Scientist: The site is a mostly helical surface where small hydrophobic side chains lie among polar and charged ones. A binder has to cover the former while compensating the latter for any water it displaces. The target is a DUF732 domain-containing protein from Streptomyces, possibly just one domain of it.

Target sequence: PKPSAAAPVKPATGNGIPSPDAGQQATLVRALRAVEPALVTKEDRAVSRARDVCTDIKGGKDAATVQRNARSRFEGGTVPSLTDDQAANIVTAVRSSFCG

Starting nanobody: QVQLVESGGGSVQAGGSLRLSCAASGNTSSIFTYGWFRQAPGKEREGVAALADILDLTYYADSVKGRFTVSLDNAKNTVYLQMNSLKPEDTALYYCAASQNLLAVSRNYERLFEYWGQGTQVTVSA

Predicted complex (target, then binder):
Amino acid sequence: PKPSAAAPVKPATGNGIPSPDAGQQATLVRALRAVEPALVTKEDRAVSRARDVCTDIKGGKDAATVQRNARSRFEGGTVPSLTDDQAANIVTAVRSSFCG
Amino acid sequence: QVQLVESGGGSVQAGGSLRLSCAASGNTSSIFTYGWFRQAPGKEREGVAALADILDLTYYADSVKGRFTVSLDNAKNTVYLQMNSLKPEDTALYYCAASQNLLAVSRNYERLFEYWGQGTQVTVSA
Repeated sequence: PKPSAAAPVKPATGNGIPSPDAGQQATLVRALRAVEPALVTKEDRAVSRARDVCTDIKGGKDAATVQRNARSRFEGGTVPSLTDDQAANIVTAVRSSFCG
Repeated sequence: QVQLVESGGGSVQAGGSLRLSCAASGNTSSIFTYGWFRQAPGKEREGVAALADILDLTYYADSVKGRFTVSLDNAKNTVYLQMNSLKPEDTALYYCAASQNLLAVSRNYERLFEYWGQGTQVTVSA
């Protein structure tokens, strides 16, 4: 059985940006791994980057800017260059797992 | 490239059930969303159901909610559409479609799907 209730409002930090609970994190990580396994080598870092994407979403930036920033936030280190489609899928994964 | 082959169509009386299958082959690791569309004679093709398995998300058209279920067998790369409580209005050519874009699960517009099968006919008699 899943540890979290299906209906509750997602936990928020003091700035209103939600943090994923364990189930939401599992969904996020699973989706990110399918996009590119290197994105989730360190899950805590992946969650932090996903919350940064959520900040852009909640801050009202336009869709193109959110996507471009998501690419930039996740590229680098061992992560290969990401395509536009991969960046779009990252944004969708963030929205669908915990950010809304 | 991805190839999609539908099967399982046929004729059934109203109230009956059919299960459609869509076998996917080729570079399927790039596919994030599968969809089912249908086209009745004289009508435009419409989205029926979609699945983005990695997000555990599904979409159903209002006309089929509660009667149709989309699912995926990852081991076989096969998408299913279980159709229960069929009505004459469900008569159509049914298409399997696939997309590299996760957004396709929430929009289910045909323009978001890159790959298409040739369709399988479903006929529901009164």

Colleague: The structures and binding effects we discuss are all computed, not measured in a laboratory. The starting nanobody has no reliable predicted pose. It is our first reference, meaning the best design so far, on which each variant is built and against which it is judged.

Scientist: With I to H at position 54, in CDR2, is the variant predicted to hold onto the target as well as before?

Colleague: No, it is expected to hold on less well. A hydrophobic side chain becomes a polar ring, but neither design has a dependable pose to explain the loss.

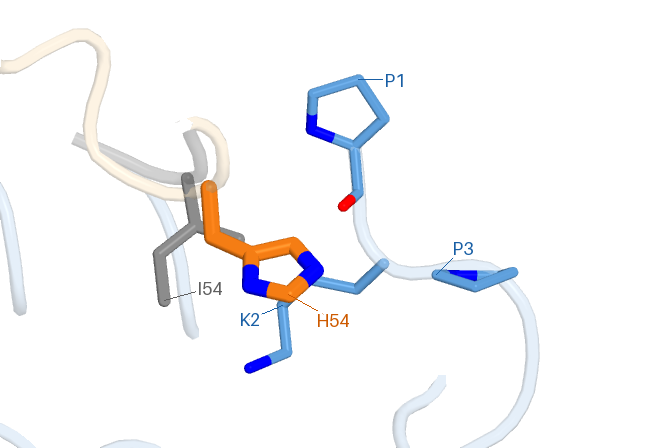
I to H at position 54 near target P1, K2 and P3, with the old binder laid onto the new pose, the old side chain gray, the new one orange and target residues blue. Throughout, dashed lines are the polar contacts of just the one model drawn; the discussion ignores those that don't recur across predictions.

Scientist: Is the variant with F to S at position 32, in CDR1, predicted to be the better binder?

Colleague: No, predicted worse. Serine gives up a broad aromatic surface, though the placement is too uncertain to say what that surface touches.

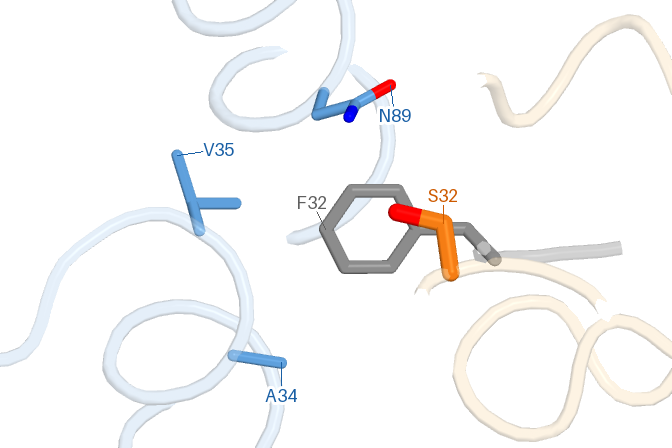
F to S at position 32, with target A34, V35 and N89.

Scientist: Take L to F at position 55 in CDR2 with N to P at position 101 in CDR3. Better, worse or a tie?

Colleague: Worse, by prediction. One edit adds bulk and the other restricts the backbone, but the pose stays unresolved and their effects cannot be separated here.

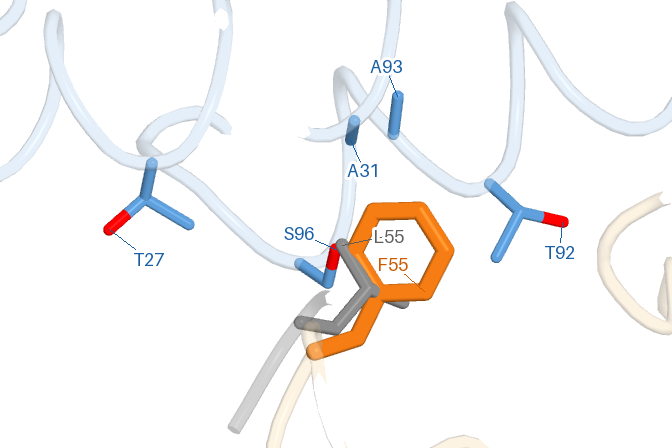
L to F at position 55, with target T27, A31, T92, A93 and S96.

Scientist: Does the variant with Q to T at position 100, in CDR3, hold on as well as the reference?

Colleague: Yes, about as well in the predictions, so the reference stays. Both side chains are neutral and polar, and neither gives a clear binding arrangement.

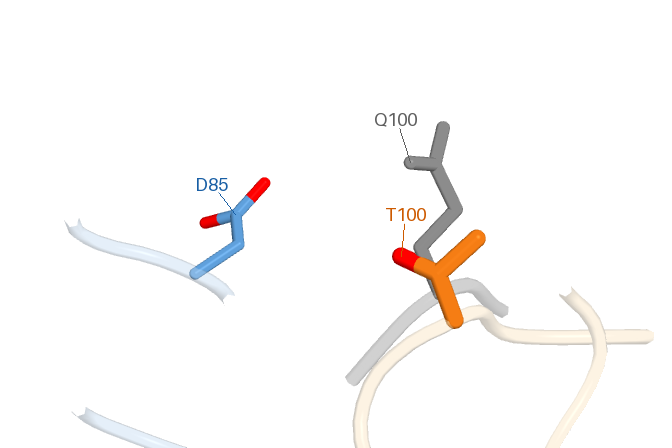
Q to T at position 100, with target D85.

Scientist: Do L to V at position 57, in CDR2, and N to D at position 101 make a better predicted binder?

Colleague: No, predicted worse. The pair shortens a hydrophobic side chain and adds a negative charge, with no trustworthy contacts to show which matters.

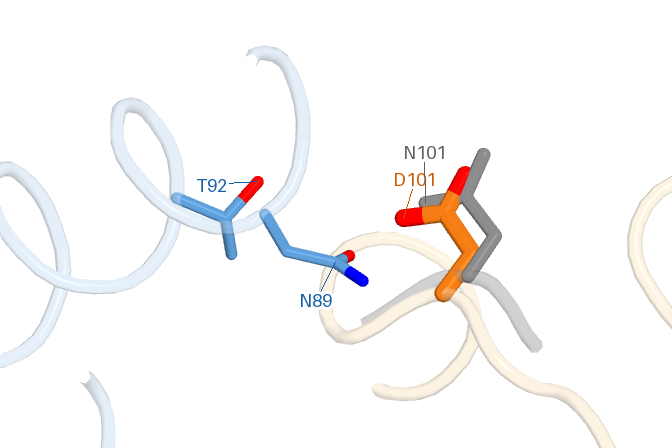
N to D at position 101, with target N89 and T92.

Scientist: How would you tag L to I at position 55 with N to V at position 101?

Colleague: Worse, as computed. Both new side chains branch close to the backbone, but without a settled pose the cause remains open.

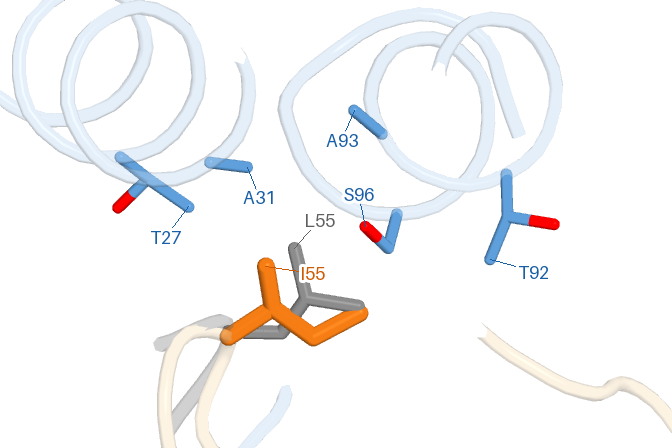
L to I at position 55, with target T27, A31, T92, A93 and S96.

Scientist: With L to F at position 55 alone, does the nanobody keep its hold?

Colleague: No, its predicted hold is weaker. Phenylalanine is therefore unfavorable here even without the proline edit, although no reliable contacts explain why.

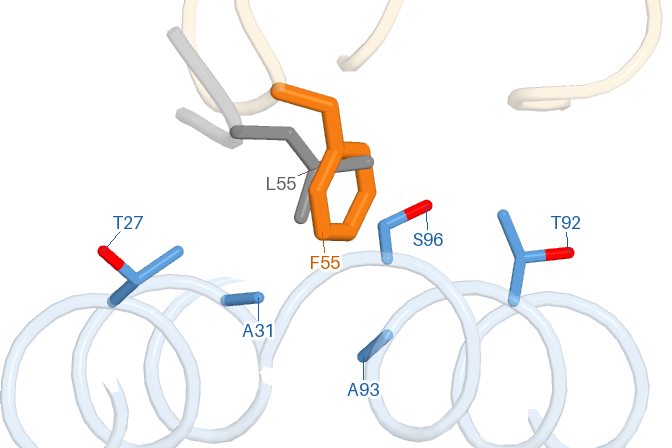
L to F at position 55 alone, with target T27, A31, T92, A93 and S96.

Scientist: Is binding expected to improve with N to E at position 101 and L to F at position 103, both in CDR3?

Colleague: No, it is expected to worsen. An acid and an aromatic ring arrive together, and the placement remains too doubtful to blame either.

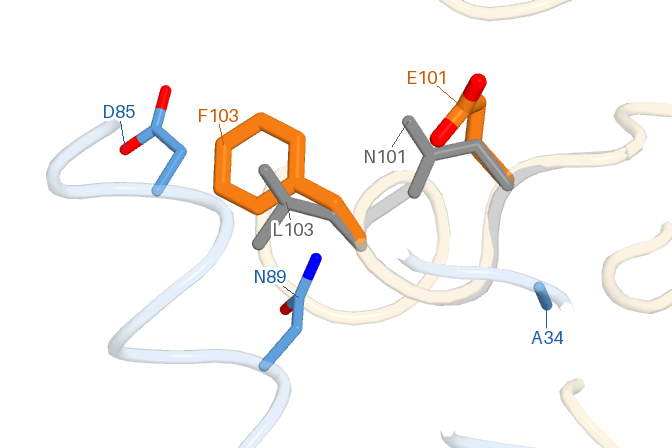
N to E at position 101 and L to F at position 103 near target A34, D85 and N89, with the old binder laid onto the new pose.

Scientist: Better, worse or a tie for L to P at position 55?

Colleague: Worse, in the predictions. Proline, isoleucine and phenylalanine all fall short of leucine, which suggests that its particular shape matters, though none of these poses is dependable.

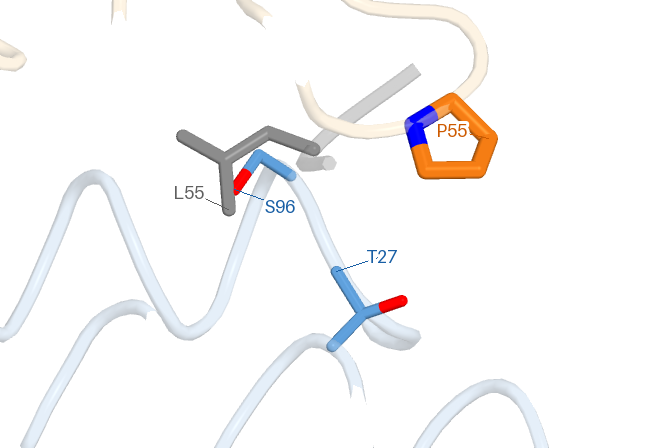
L to P at position 55 near target T27 and S96, with the old binder laid onto the new pose.

Scientist: With I to Y at position 54 and L to V at position 102, in CDR3, does the variant hold on as well?

Colleague: No, it is modelled as holding on less well, again without a pose firm enough to interpret. The starting nanobody remains the reference.

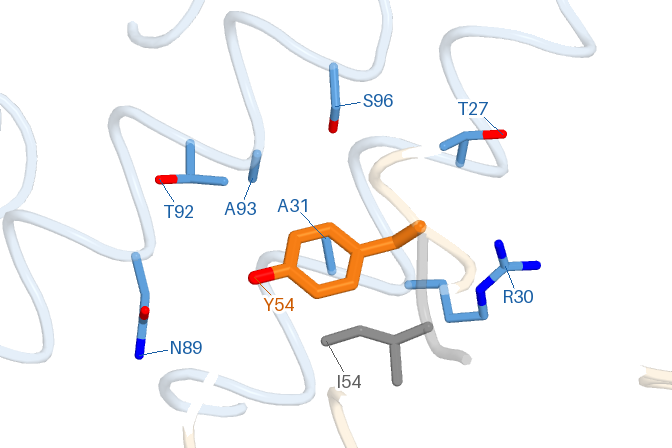
I to Y at position 54, with target residues including T27, R30, A31 and N89.

Scientist: Is the variant with S to R at position 30, in CDR1, and Q to R at position 100 predicted to be the better binder?

Colleague: Yes, predicted better, and a credible pose appears. Binder R100 forms a salt bridge with target D85 and a backbone hydrogen bond to target N89, while binder R30 only grazes target Q86. Pairing a positive side chain with the aspartate plausibly anchors the loop, but the edits come together, so neither gets sole credit. Both enter the reference.

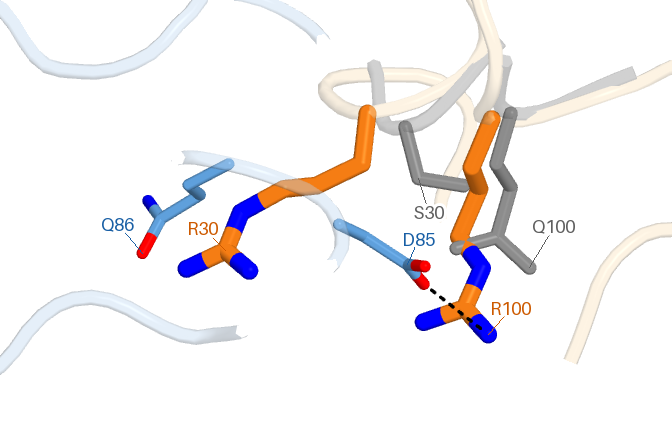
S to R at position 30 and Q to R at position 100, with target D85 and Q86.

Scientist: Which tag goes on N to R at position 101?

Colleague: Better, as predicted binding goes, and it becomes the reference. The asparagine hardly reaches target N89, whereas arginine lies against target D85 and A88 and forms its own salt bridge with D85. Its long chain and charged tip seem to supply packing and attraction at once. The gain comes although binder F32 loses its packing against target N89, and binder I54 against target A31.

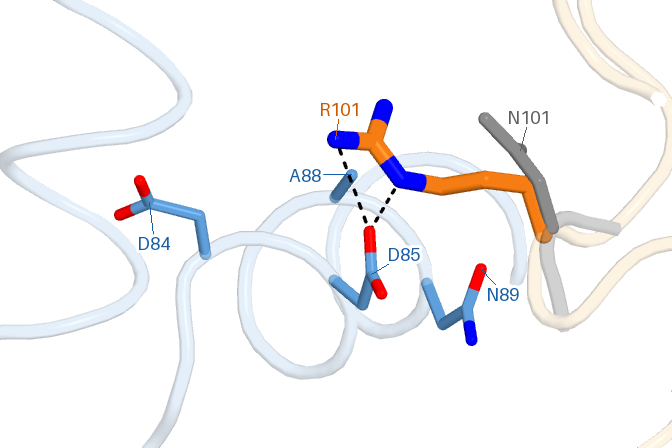
N to R at position 101, with target D84, D85, A88 and N89.

Scientist: After L to F at position 102, does the variant still hold on as well?

Colleague: Yes, and even better by prediction, so the edit is kept. Like leucine, phenylalanine makes a backbone hydrogen bond to target N89 and rests against N89 and T92. It also reaches target A31 and V35, while binder F32 loses contact with V35. Covering that hydrophobic patch from CDR3 may account for the gain.

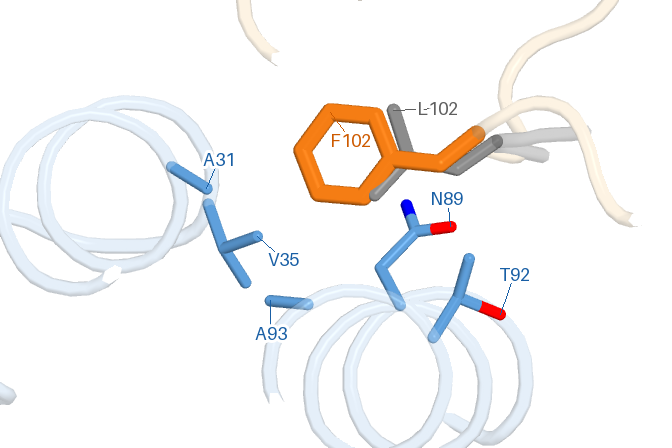
L to F at position 102, with target A31, V35, N89, T92 and A93.

Scientist: Do I to V at position 54 and F to I at position 102 give the better predicted binder?

Colleague: Yes, predicted better, and both carry forward. Binder V54 keeps the backbone hydrogen bond to target R30 and the packing against R30 and A31, but gives up A34. Binder I102 keeps the contacts with target N89 and T92 and withdraws from A31 and V35. Binder F32 now regains target V35, and binder L55 meets target A31. The smaller side chains may let their neighbors settle in, though neither edit is isolated.

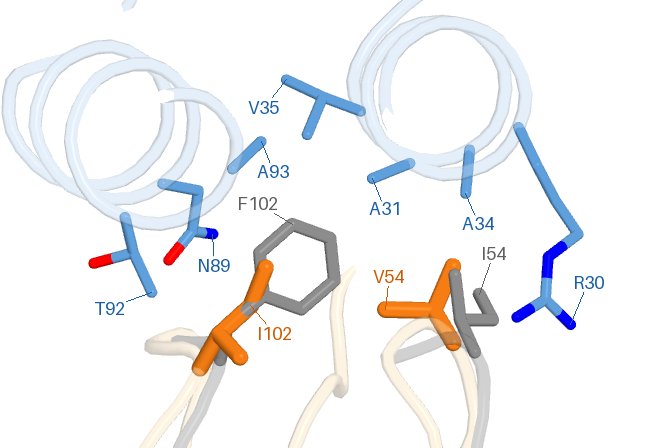
I to V at position 54 and F to I at position 102, with target residues including R30, A31, V35, N89 and T92.

Scientist: Tag I to L at position 102: better, worse or tie?

Colleague: Far worse, as computed, so isoleucine stays. Both isomers touch target N89 and T92 and make the backbone hydrogen bond, but binder L55 loses target A31. Branching near the backbone may help organize the neighboring packing, though the contacts do not explain so large a drop.

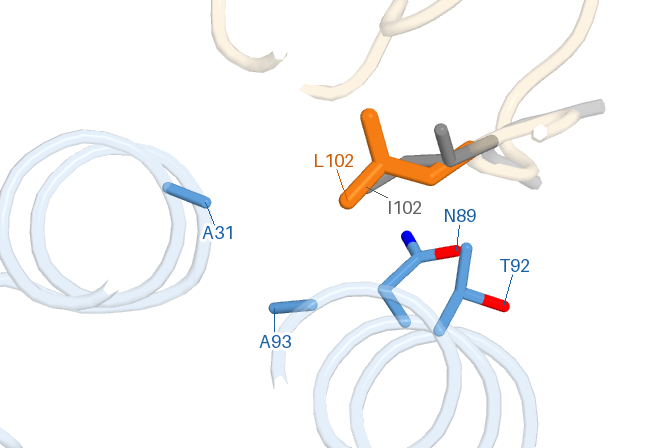
I to L at position 102, with target A31, N89, T92 and A93.

Scientist: With R to Q at position 100 and R to N at position 101, is the hold as good as before?

Colleague: No, the predicted hold is far weaker, and the reference stands. The arginines pair with target D85 and pack around it, whereas the original neutral amides leave no reliable pose. This suggests that the charged pair anchors the interface. Binder R30 is still present and does not make up for them.

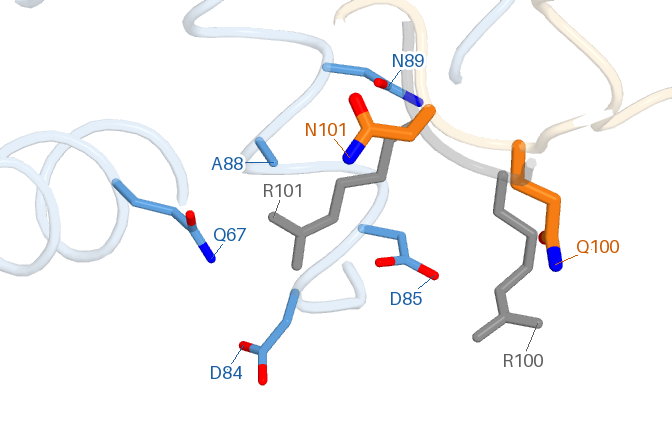
R to Q at position 100 and R to N at position 101, with target Q67, D84, D85, A88 and N89.

Scientist: Is the variant with D to G at position 56, in CDR2, and E to N at position 114, in CDR3, predicted to bind better?

Colleague: Yes, predicted better, and it becomes the reference. Binder E114 puts a negative charge near target D85, and the neutral asparagine, which makes no lasting contact, probably relieves that repulsion. Position 56 has no stable target contact before or after, but glycine also removes a negative charge and frees the backbone, so either edit could contribute.

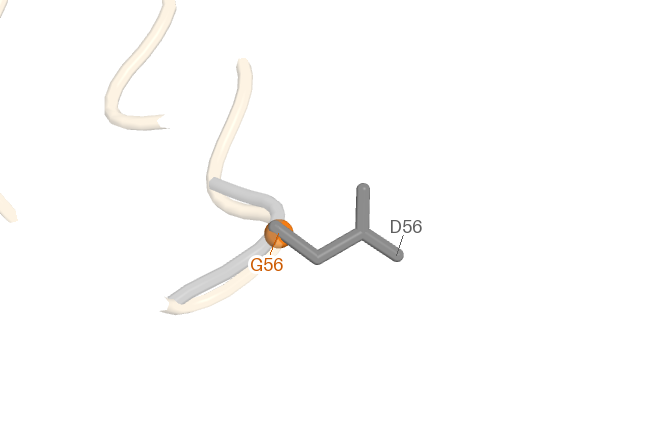
D to G at position 56, with no target residue close enough to be drawn.

Scientist: What is the tag for R to K at position 101?

Colleague: Far worse, by prediction, so it is not kept. Lysine preserves the salt bridge with target D85 but loses arginine's packing against D85 and A88. The pose moves, and binder R100 also stops packing against D85. Charge alone seems insufficient, and arginine's broad, flat end may provide a fit that lysine cannot.

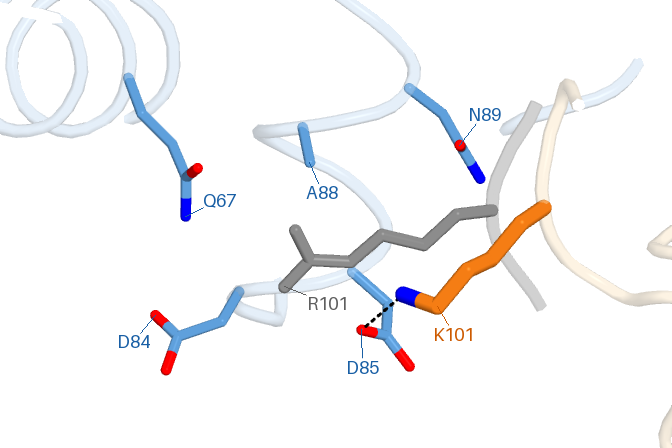
R to K at position 101, with target Q67, D84, D85, A88 and N89.

Scientist: With R to H at position 101, does the variant hold on as well as the reference?

Colleague: No, it is expected to hold on less well. Histidine touches target D85 and hydrogen bonds to it, but lacks the salt bridge and the contact with A88. Binder L55 also loses target S96. The drop is smaller than with lysine, which fits the idea that packing matters here alongside charge.

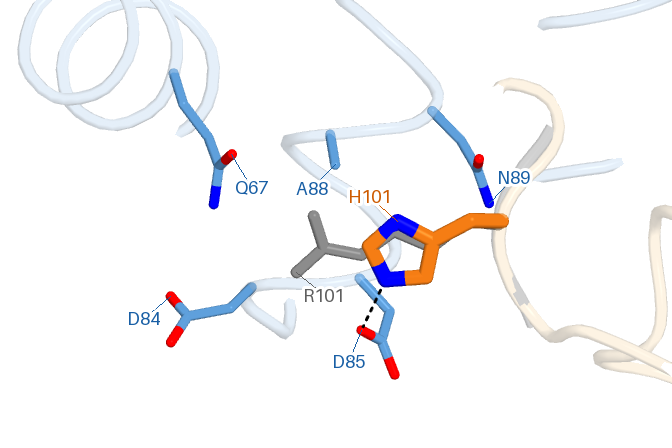
R to H at position 101, with target Q67, D84, D85, A88 and N89.

Scientist: Which design comes out best overall?

Colleague: The one whose edits leave it with R30, V54, G56, R100, R101, I102 and N114. It is predicted to bind far better than the start, with a confidently modelled interface.

Its sequence is: QVQLVESGGGSVQAGGSLRLSCAASGNTSRIFTYGWFRQAPGKEREGVAALADVLGLTYYADSVKGRFTVSLDNAKNTVYLQMNSLKPEDTALYYCAASRRILAVSRNYERLFNYWGQGTQVTVSA

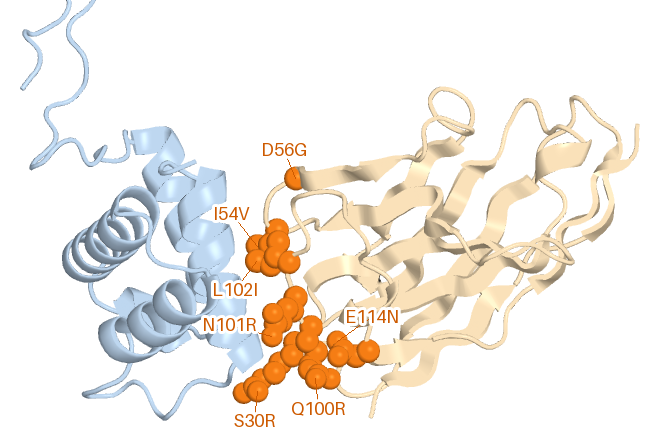
The whole final complex, with the target pale blue, the binder pale orange and the side chains that differ from the start as orange spheres.

Scientist: So what does this target want from a binder?

Colleague: The predictions favor a charged anchor beside closely fitted hydrophobic packing. Arginines at binder positions 100 and 101 pair with target D85, and R101 also lies against target A88. Backbone hydrogen bonds link binder positions 100 and 102 to target N89. Isoleucine is favored at 102, against target N89 and T92. Around it, binder F32 covers target A34 and V35, the small V54 meets target R30 and A31, and L55 spans target A31, T92 and S96.

They disfavor lysine or histidine at 101, neutral amides in place of both arginines, and leucine at 102. In the starting background they also disfavor serine at 32, histidine at 54 and every replacement tried for L55. An acidic binder side chain near target D85 is probably best avoided, though that evidence comes from paired edits. Even a swap that preserves charge or size can cost a great deal of predicted binding here, so side-chain shape deserves as much attention as chemical class.